Shaping a Minibinder Against a Fusobacteriaceae Phosphoesterase

A phenylalanine stood out at this site, a broad aromatic ring on a helix among many glutamates. It belonged to our target, a phosphoesterase from Fusobacteriaceae, or possibly one domain of it.

The target sequence: MKILVISDSHGRSEYIIEAIEKEKPDLIISGGDYSEDAEEISFAFSDLPFEIVRGNCDFYDMKHRDELTLDILGKKIFITHGHLYGVKSTYGKIESQGEKIGADIVIFGHTHKPYLEKKSLVTLFNPGALMNKEYGLINIFQDSVDFIHKKI

The starting binder, 92 residues long: MEMEVRLSEESGRLMEELLRNAVERLGGEDLYLEVRSRGDRYIFRVYRVRPEPSVRFNYRRFIRLMRRVVLYLLRRDGRDSGRVRFRFLRHQ

The predicted pose of the binder on its target:
Amino acid sequence: MKILVISDSHGRSEYIIEAIEKEKPDLIISGGDYSEDAEEISFAFSDLPFEIVRGNCDFYDMKHRDELTLDILGKKIFITHGHLYGVKSTYGKIESQGEKIGADIVIFGHTHKPYLEKKSLVTLFNPGALMNKEYGLINIFQDSVDFIHKKI
Amino acid sequence: MEMEVRLSEESGRLMEELLRNAVERLGGEDLYLEVRSRGDRYIFRVYRVRPEPSVRFNYRRFIRLMRRVVLYLLRRDGRDSGRVRFRFLRHQ
Repeated sequence: MKILVISDSHGRSEYIIEAIEKEKPDLIISGGDYSEDAEEISFAFSDLPFEIVRGNCDFYDMKHRDELTLDILGKKIFITHGHLYGVKSTYGKIESQGEKIGADIVIFGHTHKPYLEKKSLVTLFNPGALMNKEYGLINIFQDSVDFIHKKI
Repeated sequence: MEMEVRLSEESGRLMEELLRNAVERLGGEDLYLEVRSRGDRYIFRVYRVRPEPSVRFNYRRFIRLMRRVVLYLLRRDGRDSGRVRFRFLRHQ
């Protein structure tokens, strides 16, 4: 399963289209800022599932949640923008939350910095900021998971 | 509203596909998309079938999406955005 991971598009929603067309993913996950960017693009891609959370700038969005948990091929993925867990100061809180939930993967944004850290219980993954042309891929296989940082 | 743009054949087909998906999801019976082409010249015209405020809201969302799609496709084709012409039709 090929998952496109974006965050922090901040109005550059044409970059969402470009990443989708380049990667041809099975699923797209948006970490927010702005959740509306991903939602608007979703209307053009009727067969592509979008999973969208709110960022710190999306507080007017009454449709999407602050957090999501997905189960994909036996991997539990916790998705949050990260602002509620202080990710600009430390990753300790978001790591602890991922462990508490039993997540295998924690996806976050907010820092505008690509990040990957594979720990014994959880993997922390930030795709970077799509406004800076940064995005991520997660490839989930039966026996492995690949994390890739890419640029448009 | 009417948008005239020059796109490669591949980009023109993709734009039509994406916009037809979007108009169905945003507009249903309330928005209508007309597409004409001659060579690389494409004309995309969108109408509001009804004047209701909800139709106007979705019409504006569709127009924003259309502008983002064309921006991407022009960049992919190596063409500049000055080749796009917009006309707003009365009673839209």

Every structure and binding effect here was a computed estimate, presumably reasonable but never measured.

That ring was the target's Phe43. The binder's first helix lay against it and its neighbors Ala44 and Phe45, while the second reached the acidic side chains and Ile17. A script chose the swaps, applying them to the best design so far, the incumbent.

Design 1. We began on the binder's second helix with Leu65 to Val. The leucine had rested against the target's Ile41 and Ala44. After this swap, the binder was predicted to bind tighter, and it became the incumbent. Valine leaned on the target's Glu40 instead, and binder Arg68 gained a contact with Ser13. Perhaps the shorter side chain let the helix settle more comfortably.

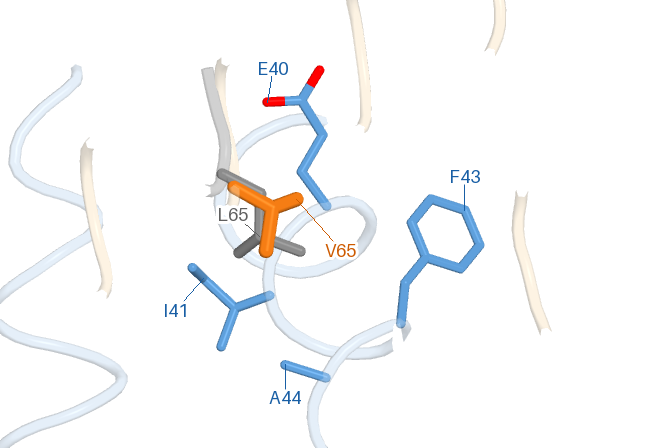
Leu65 to Val near the target's Glu40, Ile41, Phe43 and Ala44, with the old side chain gray, the new one orange and target residues blue. Throughout, dashed lines are the polar contacts of just the one model drawn; the text follows the consensus of the predictions, so the two can differ.

Design 2. Next came Leu14 to Arg, in the first helix, where leucine had touched the target's Glu21. The predicted affinity held about steady, so the incumbent stayed. Arginine formed a salt bridge with Glu21 but also came near the target's Lys24, and the attraction and repulsion may have cancelled.

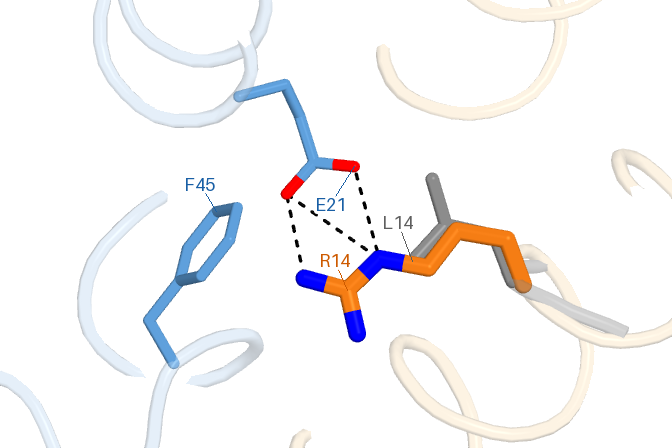
Leu14 to Arg, with the target's Glu21 and Phe45.

Design 3. This paired Arg68 to Ala with Leu89 to Ile. The arginine, on the second helix, had touched the target's Ser13, hydrogen-bonded to the Gly11 backbone and made a salt bridge with Glu14; Leu89 sat in a loop without lasting target contact. In the model, the variant looked like a better binder than the incumbent, and both swaps were kept. Alanine retained only the Ser13 contact, and Ile89 stayed clear. Possibly a small residue fitted well enough to outweigh the lost polar bonds, though neither swap was tested alone.

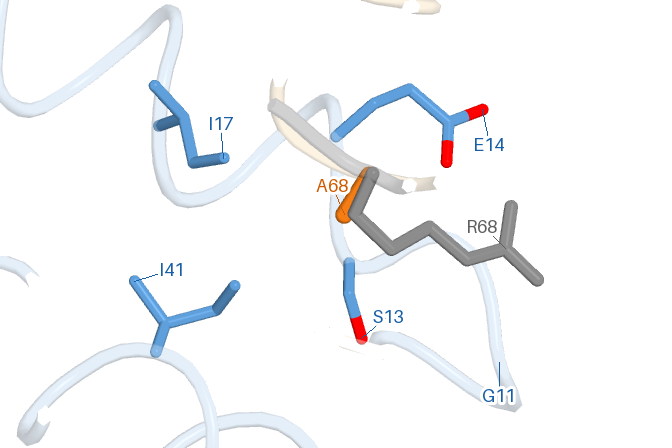
Arg68 to Ala, with the target's Gly11, Ser13, Glu14, Ile17 and Ile41.

Design 4. Back on the first helix, the swap was Ala22 to Leu. Alanine had nestled against the target's Phe43 and Ala44, its backbone hydrogen-bonded to that of Phe43. After the swap, the binder was expected to bind more loosely, and we left it behind. Leucine still touched Phe43, but the hydrogen bond and the Ala44 contact disappeared. Its bulk probably held the backbones apart.

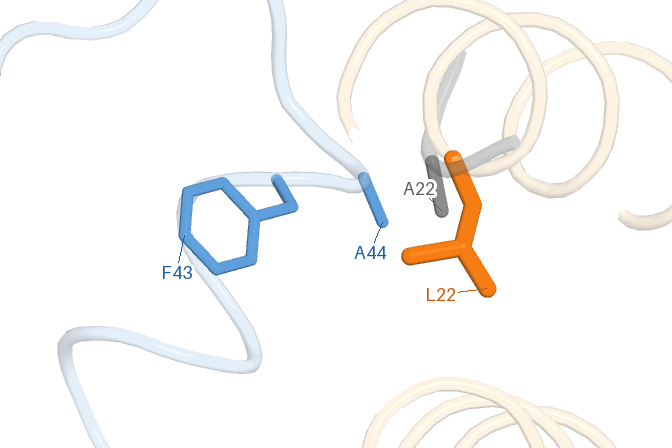
Ala22 to Leu, with the target's Phe43 and Ala44.

Design 5. One turn along came Leu26 to Tyr, where leucine had also rested on the target's Phe43. Computed affinity declined, and the incumbent stood. Tyrosine kept that contact, and binder Ala68 picked up Glu14. However, Ala22 lost its packing against Phe43 and Ala44, and Arg25 its hydrogen bond to the Ser42 backbone. The larger ring seemed to push its neighbors away.

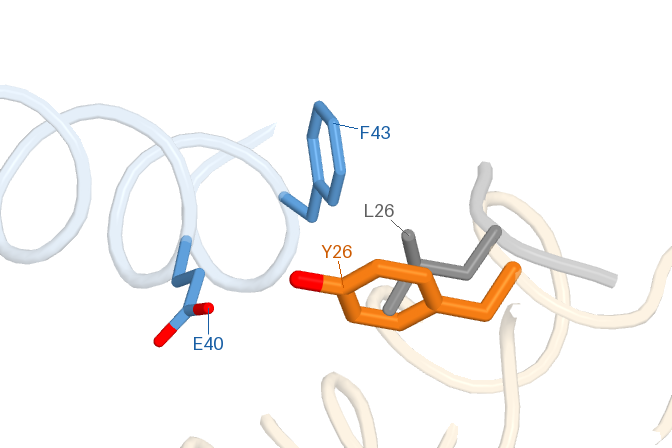
Leu26 to Tyr, with the target's Glu40 and Phe43.

Design 6. Here Leu26 to Asn accompanied Val65 to Ala, replacing side chains that had met the target's Phe43 and Glu40, respectively. The modelled variant looked like a far worse binder than the incumbent and was dropped. Asn26 hydrogen-bonded to Ser46, and Ala65 met Phe43 and Ala44. Binder Leu18 and Asn21 let go of Ala44, while Asn21 and Arg25 engaged the target's Asp47. The first helix had apparently slid, trading hydrophobic packing for polar contacts, and either swap could have been responsible.

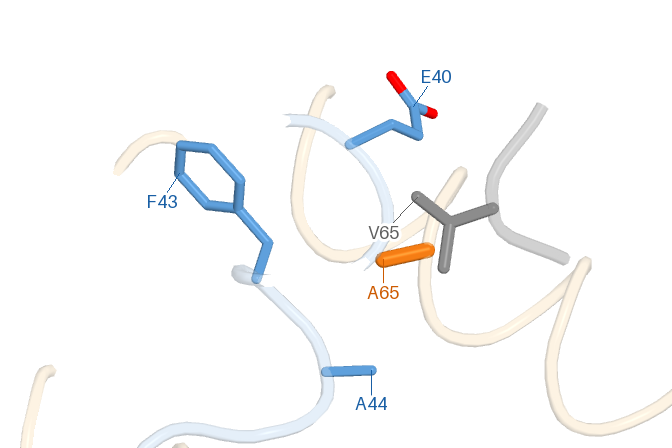
Val65 to Ala, with the target's Glu40, Phe43 and Ala44.

Design 7. Leu14 to Arg returned, alongside Gly82 to Ser. The leucine had only grazed the target's Glu21, and the loop glycine had no regular partner. After these swaps, the binder was predicted to bind much as before, and neither was kept. Arg14 again paired with Glu21, while Ser82 made no lasting contact. A salt bridge at this edge seemed to buy little.

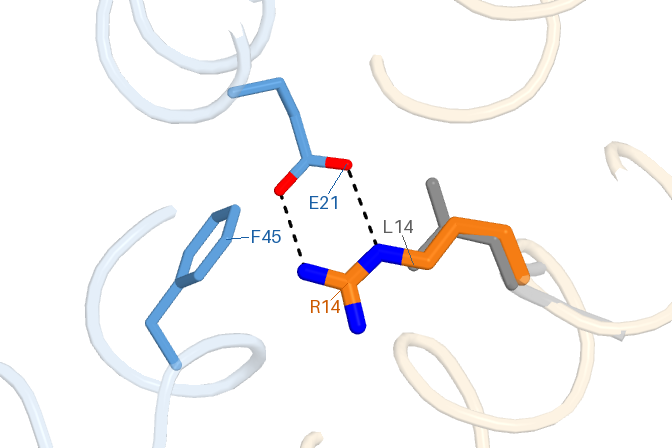
Leu14 to Arg, seen with the target's Glu21 and Phe45.

Design 8. This combined Leu14 to Phe, Leu18 to Ser, Ala68 to Val and Arg75 to Ile. On the first helix, Leu14 had brushed the target's Glu21, and Leu18 had covered Ala44 and Phe45. On the second, Ala68 had touched Ser13, and Arg75 had lain near the like-charged Lys133. Predicted affinity fell sharply, leaving the incumbent in place. Phe14 reached Ile17, Glu21 and Phe45, and Val68 met Ser13, Glu14 and Ile41. But Ser18 scarcely reached the target, and Ile75 had no steady partner. Losing Leu18's hydrophobic cover was a plausible cause, though not an isolated one.

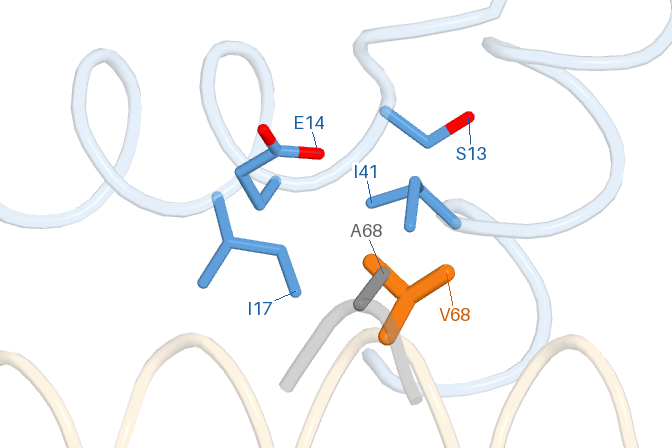
Ala68 to Val, with the target's Ser13, Glu14, Ile17 and Ile41.

Design 9. The swaps were Ala22 to Arg, Arg25 to Leu, Arg61 to Glu and Leu71 to Glu. Ala22 and Arg25 had gripped the target's backbone around Phe43. On the second helix, Arg61 had made salt bridges with Glu39 and Glu40, and Leu71 had touched Glu14. This variant looked, by prediction, like a much worse binder and was discarded. No reliable bound arrangement emerged, so its contacts were unknown. Crowding at position 22 and new acids facing an acidic surface were both reasonable suspects.

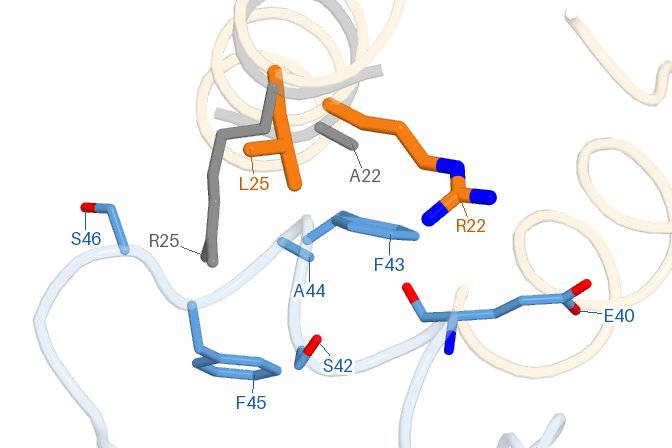
Ala22 to Arg and Arg25 to Leu, laid onto the earlier design's pose, with the target's Glu40 and Ser42 through Ser46.

Design 10. Near the binder's tail came Arg83 to Tyr, Val84 to Ala, Arg90 to Pro and His91 to Gly. Val84 lay in a strand and the others in loops, none consistently touching the target. After these swaps, the binder was expected to bind tighter, and all four entered the incumbent. The new residues made no steady contacts either, so the interface did not explain the gain.

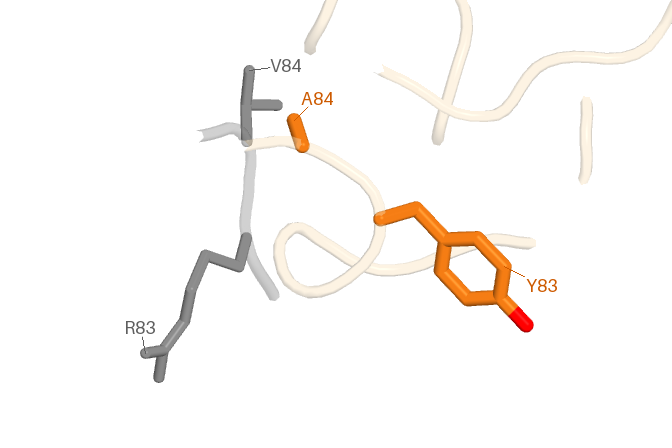
Arg83 to Tyr and Val84 to Ala, with the old binder laid onto the new pose and no target residue near enough to draw.

Design 11. Asp30 to Asn and Arg50 to Ala changed loop residues with no lasting hold on the target. The modelled affinity declined, and we kept the incumbent. The replacements also stayed clear, yet binder Ala22 lost its packing with Ala44, and Arg61 with Glu40. The effect was presumably indirect.

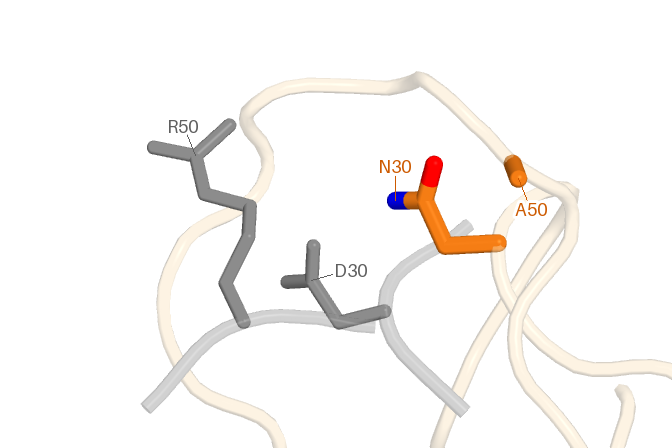
Asp30 to Asn and Arg50 to Ala, with no target residue close enough to show.

Design 12. This joined Leu14 to Arg, Ala22 to Tyr, Val69 to Trp and Tyr72 to Ser. Leu14 had touched the target's Glu21, and Ala22 had sat against Phe43 and Ala44. On the second helix, Val69 and Tyr72 had shared Ile17, with the tyrosine also spanning Glu18 and Glu21. The computed variant looked far worse than the incumbent and went no further. It had no trustworthy docked position. Since Arg14 had been tolerated, suspicion fell on the added bulk at 22 and 69 and the lost ring at 72.

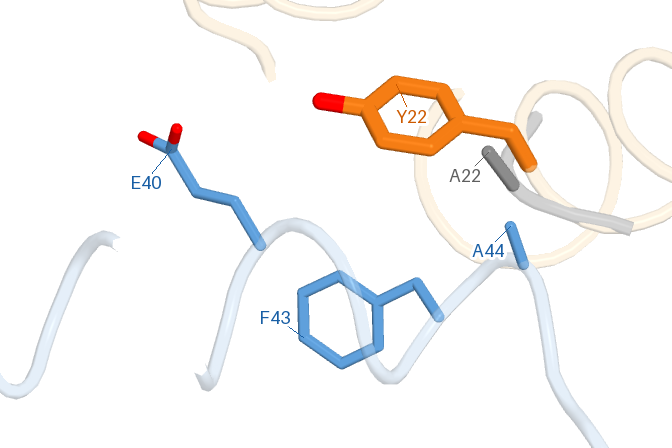
Ala22 to Tyr, with the target's Glu40, Phe43 and Ala44.

Design 13. Val65 to Thr and Ala68 to Thr placed hydroxyls where valine had touched the target's Glu40 and alanine had touched Ser13 and Glu14. After these swaps, the binder was predicted to bind far more loosely, and both were rejected. Each threonine hydrogen-bonded to Glu40, Thr65 through that residue's backbone. Meanwhile binder Arg61 lost its Glu40 salt bridge, Ala22 lost Ala44, and Arg75 approached the target's Arg12. The new bonds may not have repaid the cost of burying hydroxyls and disturbing their neighbors.

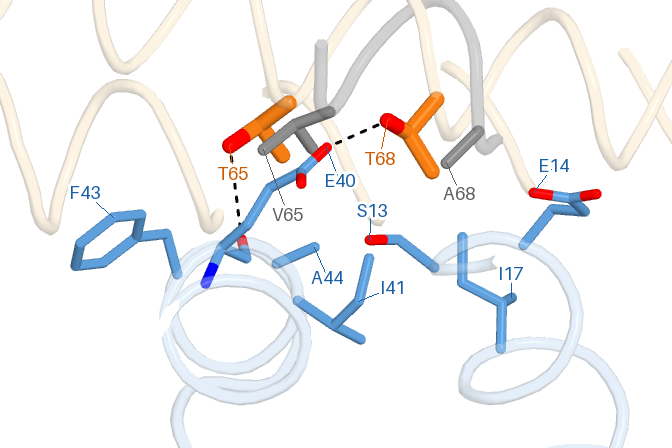
Val65 to Thr and Ala68 to Thr, with target residues including Ser13, Glu14, Glu40 and Ile41.

Design 14. Then came Ala22 to Lys with Arg64 to Glu. Ala22 had hugged the target's Phe43 and Ala44, and Arg64, on the second helix, had formed salt bridges with Glu36 and Glu40. Expected affinity dropped steeply, and the incumbent held. The model could not place this binder with confidence. Lysine probably crowded a tight spot and glutamate probably repelled the target's acids, but their shares could not be separated.

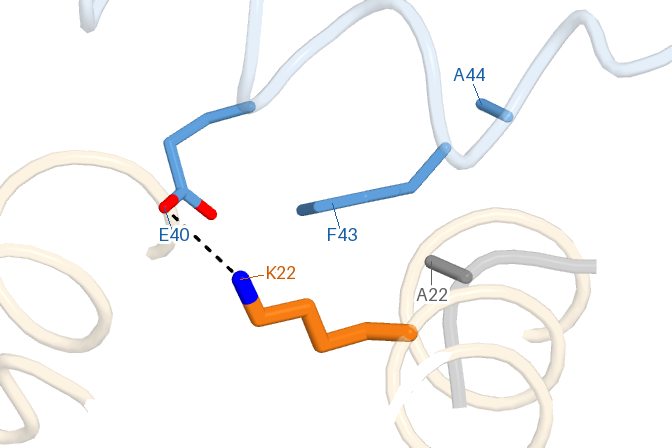
Ala22 to Lys, with the target's Glu40, Phe43 and Ala44.

Design 15. Pro51 to Asn and Asp80 to Pro altered loop positions lacking steady target contacts. In the prediction, the variant looked neither better nor worse than the incumbent, which remained. Neither replacement engaged the target.

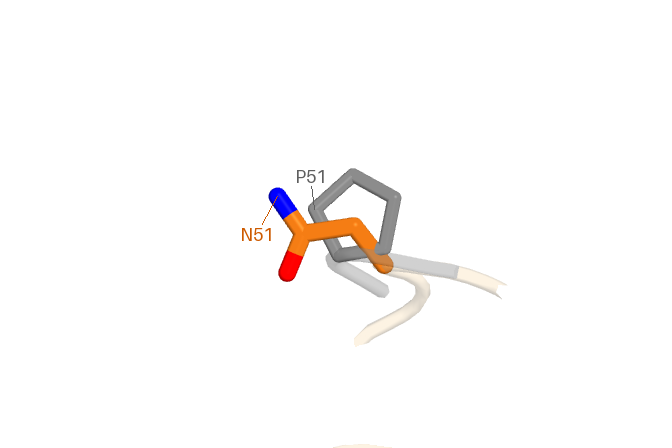
Pro51 to Asn, with no target residue near enough to appear.

The overall best was therefore design 10, carrying Leu65 to Val, Arg68 to Ala, Arg83 to Tyr, Val84 to Ala, Leu89 to Ile, Arg90 to Pro and His91 to Gly. It was predicted to bind far better than the start, with a confidently modelled interface.

Its sequence: MEMEVRLSEESGRLMEELLRNAVERLGGEDLYLEVRSRGDRYIFRVYRVRPEPSVRFNYRRFIRVMRAVVLYLLRRDGRDSGYARFRFIPGQ

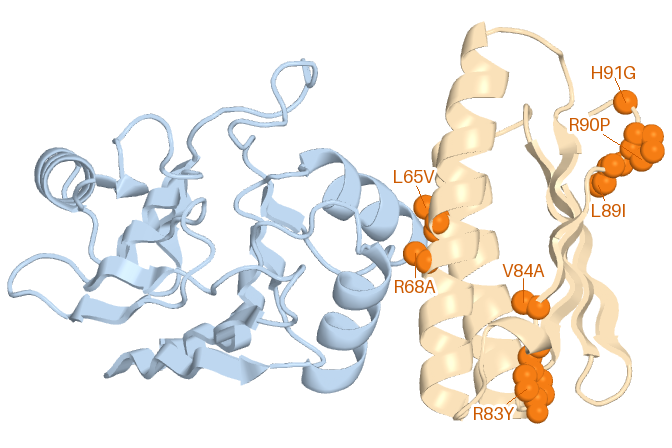
The final complex, with the target pale blue, the binder pale orange and side chains that differ from the start as orange spheres.

So what did this target want? The predictions favored a close fit around its Phe43, Ala44 and Phe45: a tiny alanine at binder position 22, leucines at 18 and 26, and Asn21 and Arg25 hydrogen-bonding to the target's backbone. On the second helix, they favored compact, nonpolar Val65 and Ala68, with Arg61 and Arg64 facing Glu36, Glu39 and Glu40. The best design also kept Val69 and Tyr72 over Ile17, Leu71 against Glu14, and Arg75 paired with Glu18.

The predictions argued against extra bulk at 22 or 26. Less directly, since those swaps came in groups, they argued against polar residues at 18, 26, 65 and 68, and acids facing the glutamates. New salt bridges or hydrogen bonds did not by themselves signal a predicted gain; preserving the snug fit around Phe43 seemed to matter more.